Designing a minibinder against a Colwellia GreAB protein

The target is the transcription elongation factor GreAB from an unclassified Colwellia bacterium, and the sequence used may be just one domain of it.

Target sequence: MMKKQIIINDILAHLSAELSAIKTAANNAHLAATDDQSVAETQYDTLAIEASYLAEGQSRRVHDIQQAKQAIERFIIYNFEERIPVSIGALVKITPEKGEDKWYFIAPAAGGFQGVLNRKPYTVITPNSPMAKALIGKSIDDDVALTIGTNKQYYLVSGIY

The site spans strand residues Asp141, Asp142, Asp143, Tyr154, Tyr155, Leu156 and Ser158, plus loop residues Glu82, Arg83, Glu97, Ser139 and Ile140. The binder has 63 residues and faces it with two helices.

Starting binder: MSEEELEEKIIRIRIRLARIKELLEDLEEIINSPEYIPGMPAPTFLIEGIKRYIDKIIEILNE

Here is the predicted structure of the unmutated complex.
């Protein structure tokens, strides 16, 4: 089995670190909003309002990250055989015309996370992303075409794990 | 066949030719390894991969 559990653990570690940093920022903004000595008479309402918006906005981000973390924690991974078409949970290697192979892990959340497995960089994508839509349903050795801006890019599906 | 369609076919073939070259280099590296013993089982997965890419190239040419 490919070590996809390492990918899951790396995603969870990333989300936990982001969650911790955001909770700290939200708490600091709340403390600033409630600090009477931080208020000049001319700016009290403005500072308090801005701190409250930041705290509320960061509380929403905290909630969103908690939902992503739960989705990843509940996600069941399994080994893909080469004949199994790409679907959620697949680790996919694609080969472009020019440049190095690219690795994508299709997961229910945490799209955009970039990690490293066995010294190879990979990118997490969600099923609704353009790249995932182009990859899902493909089999090994299939061609994939993706339009980025005005440029059409061609890839070979060279591995599914 | 349109010019765009021809360009697409050429790109698809080029990618597979580069993959074949890589697999042949891997095979050469195994054969030239100090650990290689004449009569060792062939690395069947490399040979099968090369054949598969060649078959696909022929298929693309006949589209």
């Amino acid at each position: 089995m490919m070590k996809k559990q390492i990918i899951i653990n790396d995603i969870l570690a990333h989300l936990s670190a982001e969650l911790s940093a955001i909770k700290t920022a939200a708490n600091n903004a709340h403390l600033a909003a409630t600090d009477d000595q931080s208020v000049a008479e001319t700016q009290y309402d403005t500072l308090a309002i801005e701190a409250s918006y930041l705290a509320e906005g960061q509380s929403r981000r905290v909630h969103d990250i908690q939902q992503a973390k739960q989705a990843i924690e509940r996600f069941i991974i399994y080994n893909f055989e080469e004949r199994i078409p790409v679907s959620i949970g697949a680790l996919v290697k694609i080969t472009p015309e020019k440049g190095e192979d690219k690795w994508y892990f299709i997961a229910p959340a945490a799209g955009g996370f970039q990690g490293v497995l066995n010294r190879k960089p990979y990118t997490v994508i969600t099923p609704n992303s353009p790249m995932a839509k182009a990859l899902i349903g493909k089999s090994i050795d299939d061609d994939v075409a993706l339009t980025i801006g005005t440029n059409k890019q061609y890839y070979l599906v060279s591995g599914i794990y | 066949m349109s010019e765009e369609e021809l360009e697409e076919k050429i790109i698809r073939i080029r990618i597979r030719l580069a993959r074949i070259k890589e697999l042949l280099e891997d095979l050469e590296e195994i054969i030239n390894s100090p650990e290689y013993i004449p009569g060792m089982p062939a690395p069947t997965f490399l040979i099968e991969g090369i054949k598969r890419y060649i078959d696909k190239i022929i298929e693309i040419l006949n589209e």

All structures and outcomes here come from computation, not from experiment. Each candidate makes one or more swaps in the baseline, the best design so far, and is compared with it.

The first candidate combines R16H, A42R and Y53N, and strongly outperforms the starting design in silico. On helix 1, Arg16 forms a salt bridge with the target's Asp143 and a hydrogen bond to its Asp141 backbone; His16 hydrogen bonds to Asp143 instead, still resting against Leu156. On helix 2, Tyr53 leans on the target's Leu156, whereas Asn53 nestles against Asp141 and hydrogen bonds to it. Loop position 42 has no steady partner before or after. Compact hydrogen bond donors plausibly suit these aspartates, though no single swap can take the credit. All three enter the baseline.

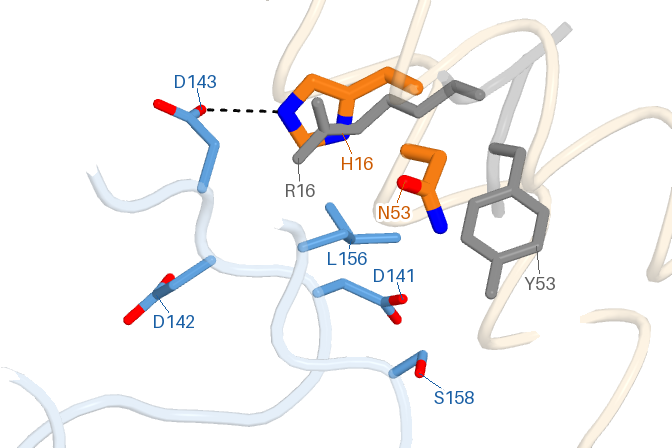
R16H and Y53N near the target's Asp141, Asp143 and Leu156, with old side chains in gray, new ones in orange and target residues in blue. These views use one predicted model apiece and draw its polar contacts as dashes; only those that persist from model to model count as bonds in the text.

Together, E8L, R14D and I15K on helix 1 are predicted to be very harmful, and no reliable binding pose emerges. In the baseline, Glu8 hydrogen bonds to the target's Tyr154, Arg14 pairs with its Glu97, and Ile15 lies against Glu97, Tyr154 and Leu156. Putting an acid opposite Glu97 and a charge on a largely hydrophobic patch could each be costly.

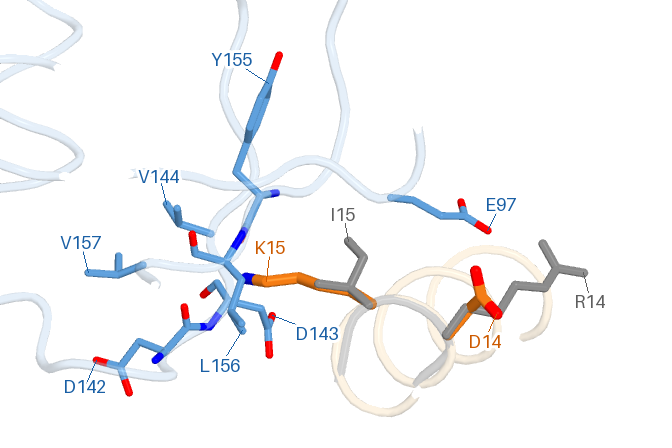
I15K and R14D superimposed on the baseline pose, near the target's Glu97, Tyr155 and Leu156.

With E8K, R19M and K56L, the modelled interaction gets much weaker, again without a dependable pose. Besides Glu8's hydrogen bond, the binder gives up the salt bridges from Arg19 to the target's Asp141 and from Lys56 to its Asp142. Methionine and leucine cannot replace those charges, a likely part of the problem.

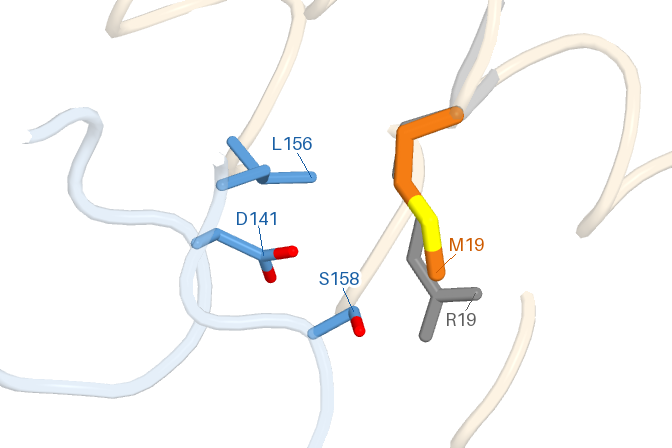
R19M superimposed on the baseline pose, beside the target's Asp141, Leu156 and Ser158.

G49L, on helix 2, is computed to be favorable. Gly49 only grazes the target's Asp141, but Leu49 reaches its Ile140, probably adding useful hydrophobic contact while also suiting a helix better than glycine. The binder's Arg42 now forms a salt bridge with the target's Glu82, albeit close to the like-charged Arg83. Some contacts lapse, including the bridge from the binder's Arg52 to the target's Asp141. Leu49 joins the baseline.

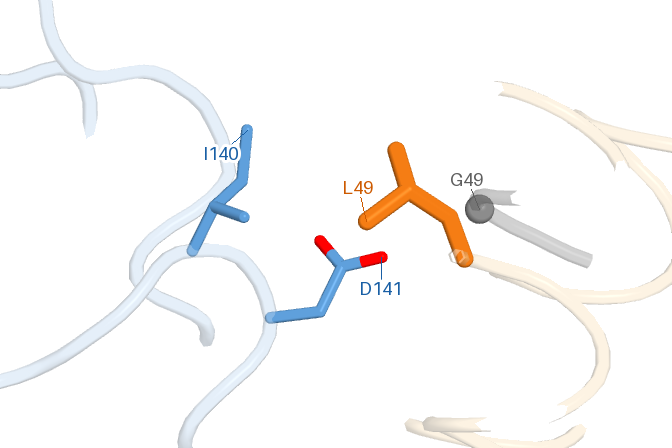
G49L beside the target's Ile140 and Asp141.

The trio R12V, R19T and R52V is predicted to be highly deleterious. These arginines form salt bridges with the target's Asp143, Asp141 and Asp142, respectively. Without them the binder lands elsewhere, with Val12 on the target's Ala21, Val52 on its Ala29 and Ala32, and Thr19 just brushing its Arg61. Short, neutral side chains seem unable to hold the acidic strand.

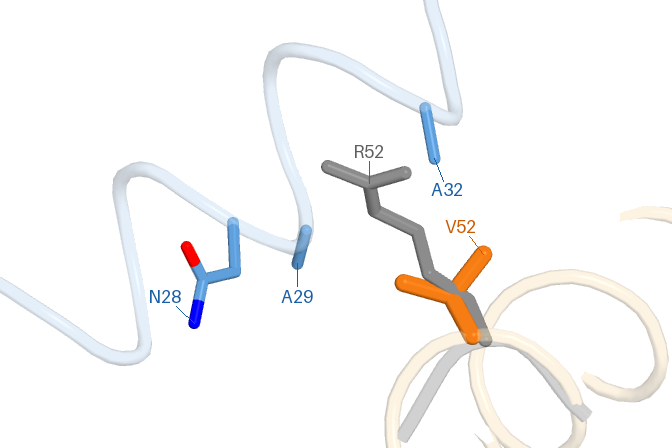
R52V near the target's Asn28, Ala29 and Ala32, with the baseline overlaid on the candidate's pose.

The next candidate, E48R, underperforms badly in silico. Glu48, on helix 2, forms a salt bridge with the target's Arg83, while Arg48 finds no lasting partner and the pose changes. The reversal presumably turns attraction into repulsion: even on a mostly acidic site, this spot appears to call for a negative charge.

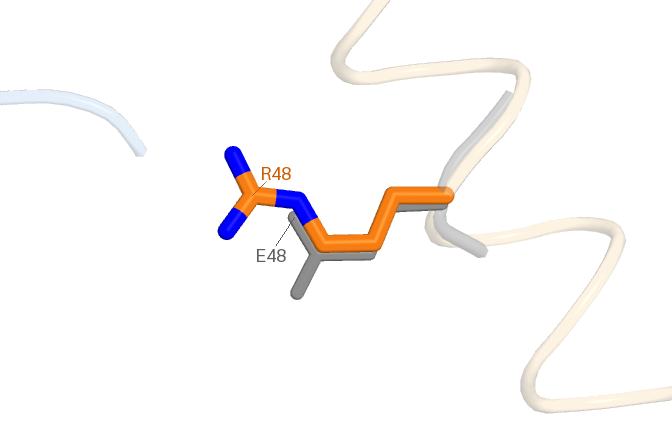
E48R with the baseline overlaid on the candidate's pose and no target residue near enough to draw.

H16N makes the modelled interaction far weaker. His16 sits against the target's Asp143 and hydrogen bonds to it, but Asn16 holds no consistent contact in an altered pose. Asparagine can donate hydrogen bonds too, so the reach and shape of the histidine ring may be what matters.

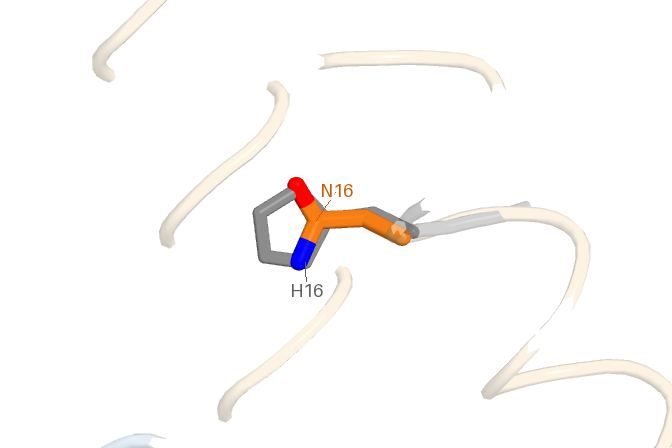
H16N with the baseline overlaid on the candidate's pose and no target residue in range.

Combining I15Y, E48Y and R52H is computed to be unfavorable. The binder repositions, and residue 15 trades the target's Glu97, Tyr154 and Leu156 for hydrogen bonds to its Lys138 and Asp142. Tyr48 merely skims the target's Leu156, and His52 hydrogen bonds to its Asp141 backbone. These contacts apparently fail to repay the lost packing and the salt bridges that Glu48 and Arg52 supply.

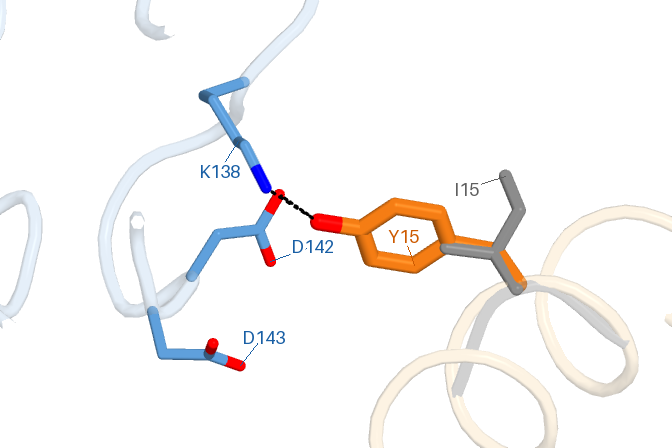
I15Y near the target's Lys138, Asp142 and Asp143, with the baseline overlaid on the candidate's pose.

K56R, on helix 2, is predicted to be harmful. Both side chains form a salt bridge with the target's Asp142, but only lysine also packs against it. Charge alone seems insufficient here, perhaps because arginine's broad tip fits less snugly.

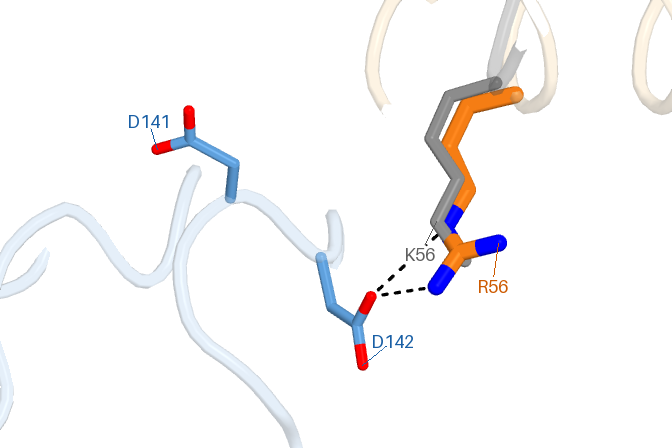
K56R beside the target's Asp141 and Asp142.

With E8Q, the binder underperforms the baseline in silico. Glu8 rests on the target's Tyr154, a contact Gln8 does not sustain. The two side chains are nearly the same size and Glu8 has no salt bridge to lose, so the contacts leave the cause unclear.

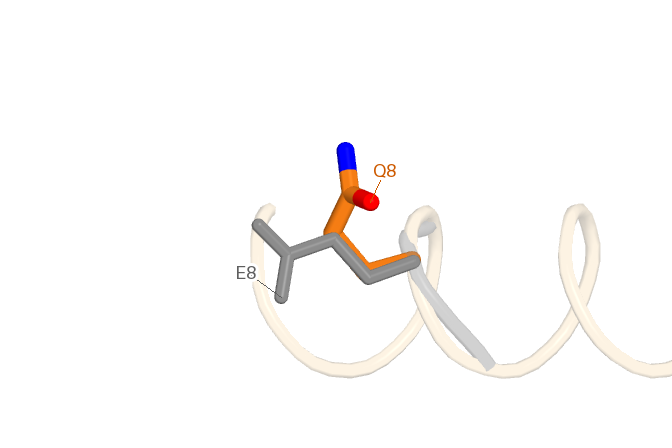
E8Q with the baseline overlaid on the candidate's pose and no target residue close enough to show.

R12E is predicted to be severely deleterious. Arg12, on helix 1, lies against the target's Tyr154 and Asp143 and pairs with the latter's charge. With Glu12 no trustworthy pose is found, as might be expected when one carboxylate is set opposite another.

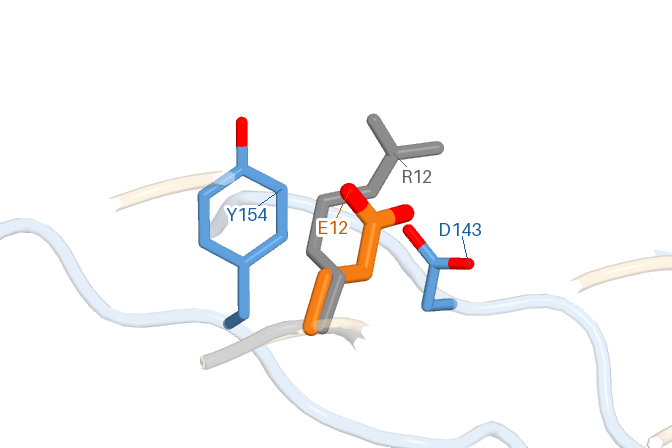
R12E superimposed on the baseline pose, near the target's Asp143 and Tyr154.

Under R19H, F45N and E48M, the modelled interaction weakens sharply. His19 still touches the target's Leu156, but offers Asp141 a hydrogen bond in place of a salt bridge and drops the link to the Ser158 backbone. Asn45 loses Phe45's packing on the target's Glu82 and Arg83, and Met48 hardly reaches Arg83. The binder's Arg42 and Leu49 also lose their partners, suggesting that this end of helix 2 comes loose. A new salt bridge from Glu8 to the target's Lys152 does not compensate.

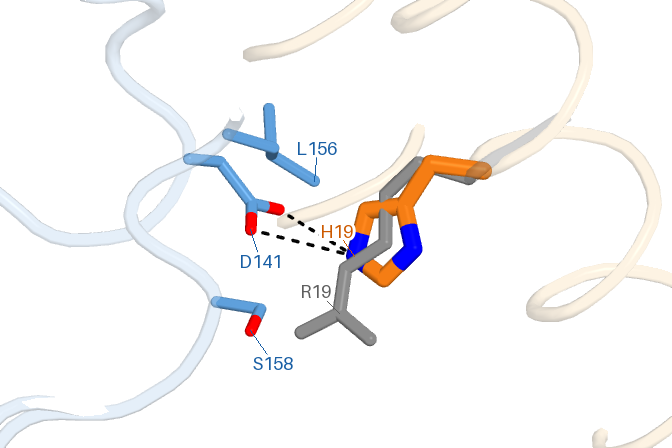
R19H beside the target's Asp141, Leu156 and Ser158.

A candidate with E8A, R12Q and I60F falls far behind in silico. The pose changes and none of the new residues keeps a steady contact. Ile60 only grazes the target's Asp143 to begin with, so the likelier costs are Arg12's salt bridge to that aspartate and the packing of Glu8 and Arg12 on the target's Tyr154.

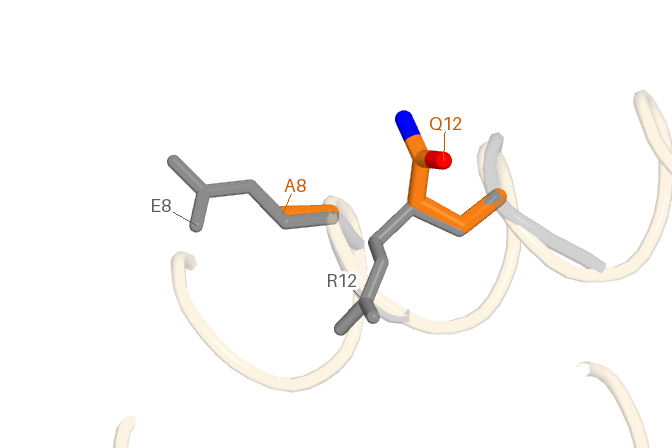
R12Q and E8A with the baseline overlaid on the candidate's pose and no target residue in range.

The set E8M, E48W and R52Y is computed to be strongly unfavorable and yields no convincing pose. Beyond replacing Glu8 at the target's Tyr154, it removes Glu48's bridge to the target's Arg83 and Arg52's hold on its Asp142 and Ile140 backbone. Bulky aromatic rings are probably poor substitutes for these charged pairs.

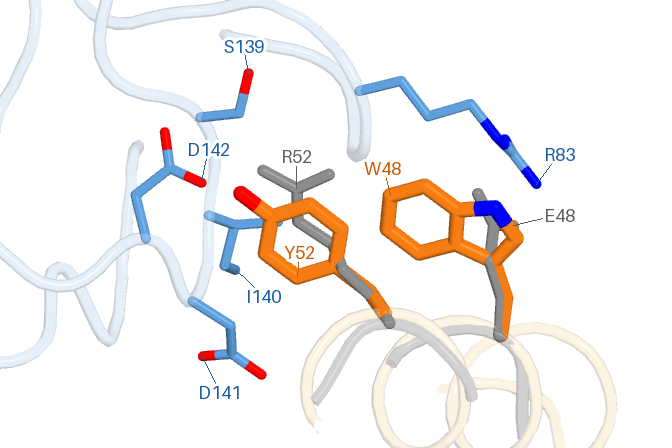
R52Y and E48W superimposed on the baseline pose, near the target's Arg83, Ile140 and Asp142.

R42Y, F45Y and L49I are jointly predicted to do great harm. Neither tyrosine maintains the old contacts with the target's Glu82 and Arg83, and Ile49 leaves its Ile140 to barely meet Asp141. The binder's Arg19 and Glu48 lose their salt bridges too, although Arg52 gains one with the target's Asp141. Two of these swaps look conservative, but their effects cannot be separated from the loss of Arg42.

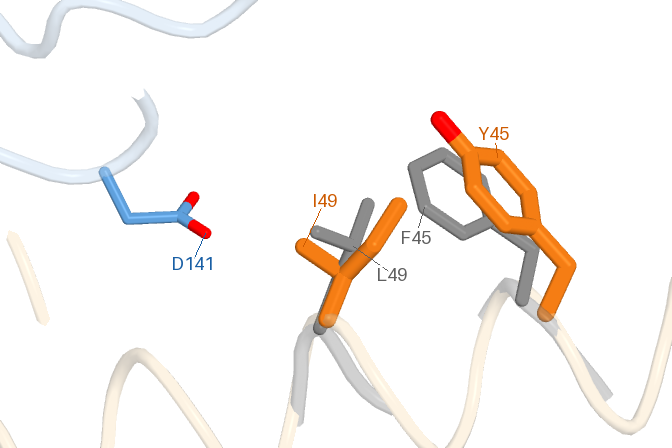
F45Y and L49I with the target's Asp141, the baseline overlaid on the candidate's pose.

Introducing H16K, E48L and N53K leaves the modelled interaction much weaker. In a new pose, both lysines pair with the target's Asp142, and Lys53 also with its Asp143. Gone are His16's hydrogen bond to Asp143, Asn53's to Asp141 and Glu48's bridge to the target's Arg83, with Leu48 left unengaged. New salt bridges, it seems, need not make up for a lost arrangement.

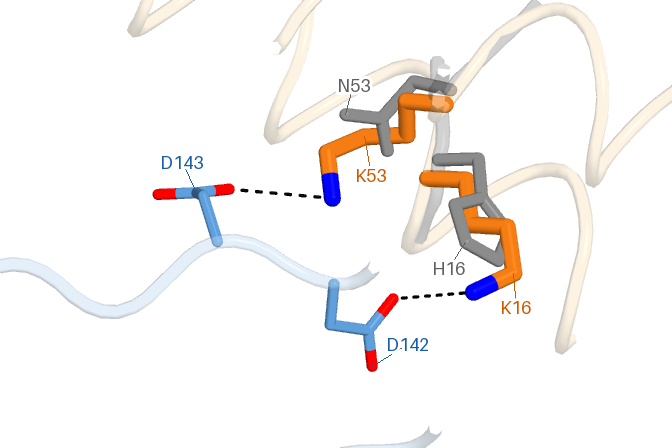
N53K and H16K near the target's Asp142 and Asp143, with the baseline overlaid on the candidate's pose.

The swaps R42Y, R52I and N53F underperform by a wide margin in silico, with no credible pose. They strip away polar links to the target's Glu82, Asp142 and Asp141, respectively. Greasy side chains would cover those carboxylates without satisfying them, which may explain the result.

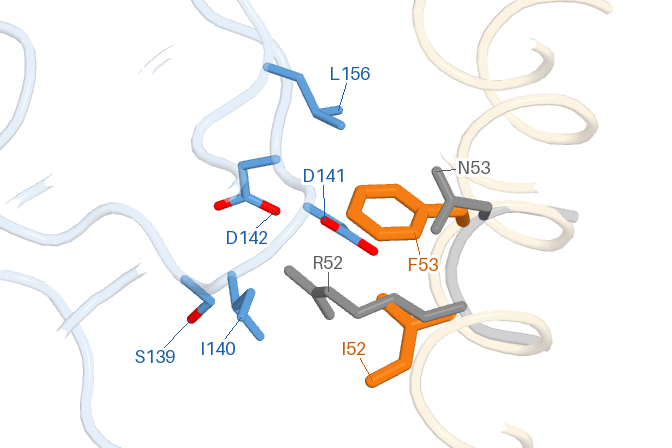
R52I and N53F superimposed on the baseline pose, near the target's Ile140, Asp141 and Asp142.

H16L, R19K and R42Q are predicted to be very deleterious as a group, and the pose becomes uncertain. Leucine cannot make His16's hydrogen bond to the target's Asp143, and glutamine lacks Arg42's charge for its Glu82. Lys19 stays positive but may struggle to engage the target's Asp141 and Ser158 backbone at once, as arginine does.

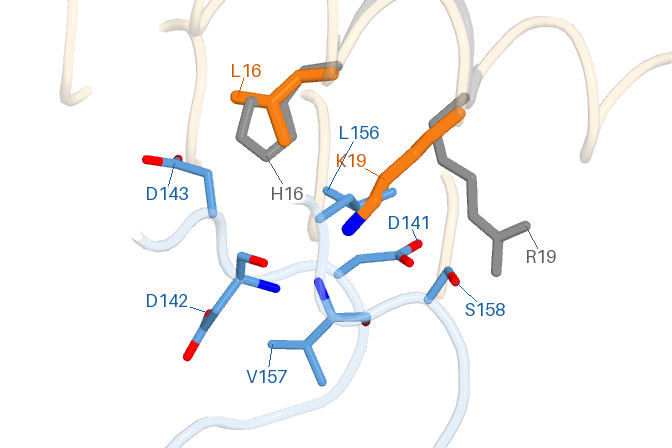
R19K and H16L superimposed on the baseline pose, near the target's Asp141, Asp143, Leu156 and Ser158.

The best design overall carries R16H, A42R, G49L and Y53N. It far outperforms the starting binder in silico, and its interface is predicted with confidence.

Final binder: MSEEELEEKIIRIRIHLARIKELLEDLEEIINSPEYIPGMPRPTFLIELIKRNIDKIIEILNE

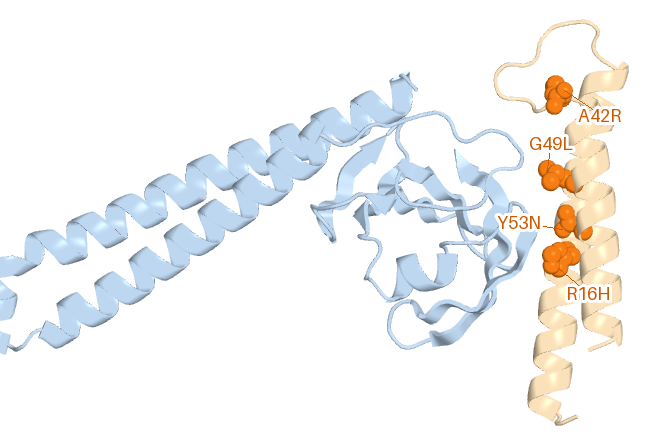
The whole final complex, with the target in pale blue, the binder in pale orange and side chains that differ from the start as orange spheres.

The predictions favor a binder that meets the target's three consecutive aspartates with well-placed charges and hydrogen bond donors: Arg19 and Asn53 for Asp141, Arg52 and Lys56 for Asp142, and Arg12 and His16 for Asp143. Around that core, they favor Leu49 on the target's Ile140, Ile15 on its Tyr154 and Leu156, Glu8 on Tyr154, and Arg14 opposite its Glu97. At the target's Glu82 and Arg83, the preferred binder residues are Arg42 and Glu48 for complementary charge and Phe45 for packing. Single swaps support positions 8, 12, 16, 48, 49 and 56; the rest are inferred from contacts and grouped swaps.

The predictions argue against reversing the charge at binder position 12 or 48, against trading polar contacts with the aspartates for hydrophobic side chains, and against assuming that a similar residue will do, since E8Q, H16N and K56R are each computed to be unfavorable.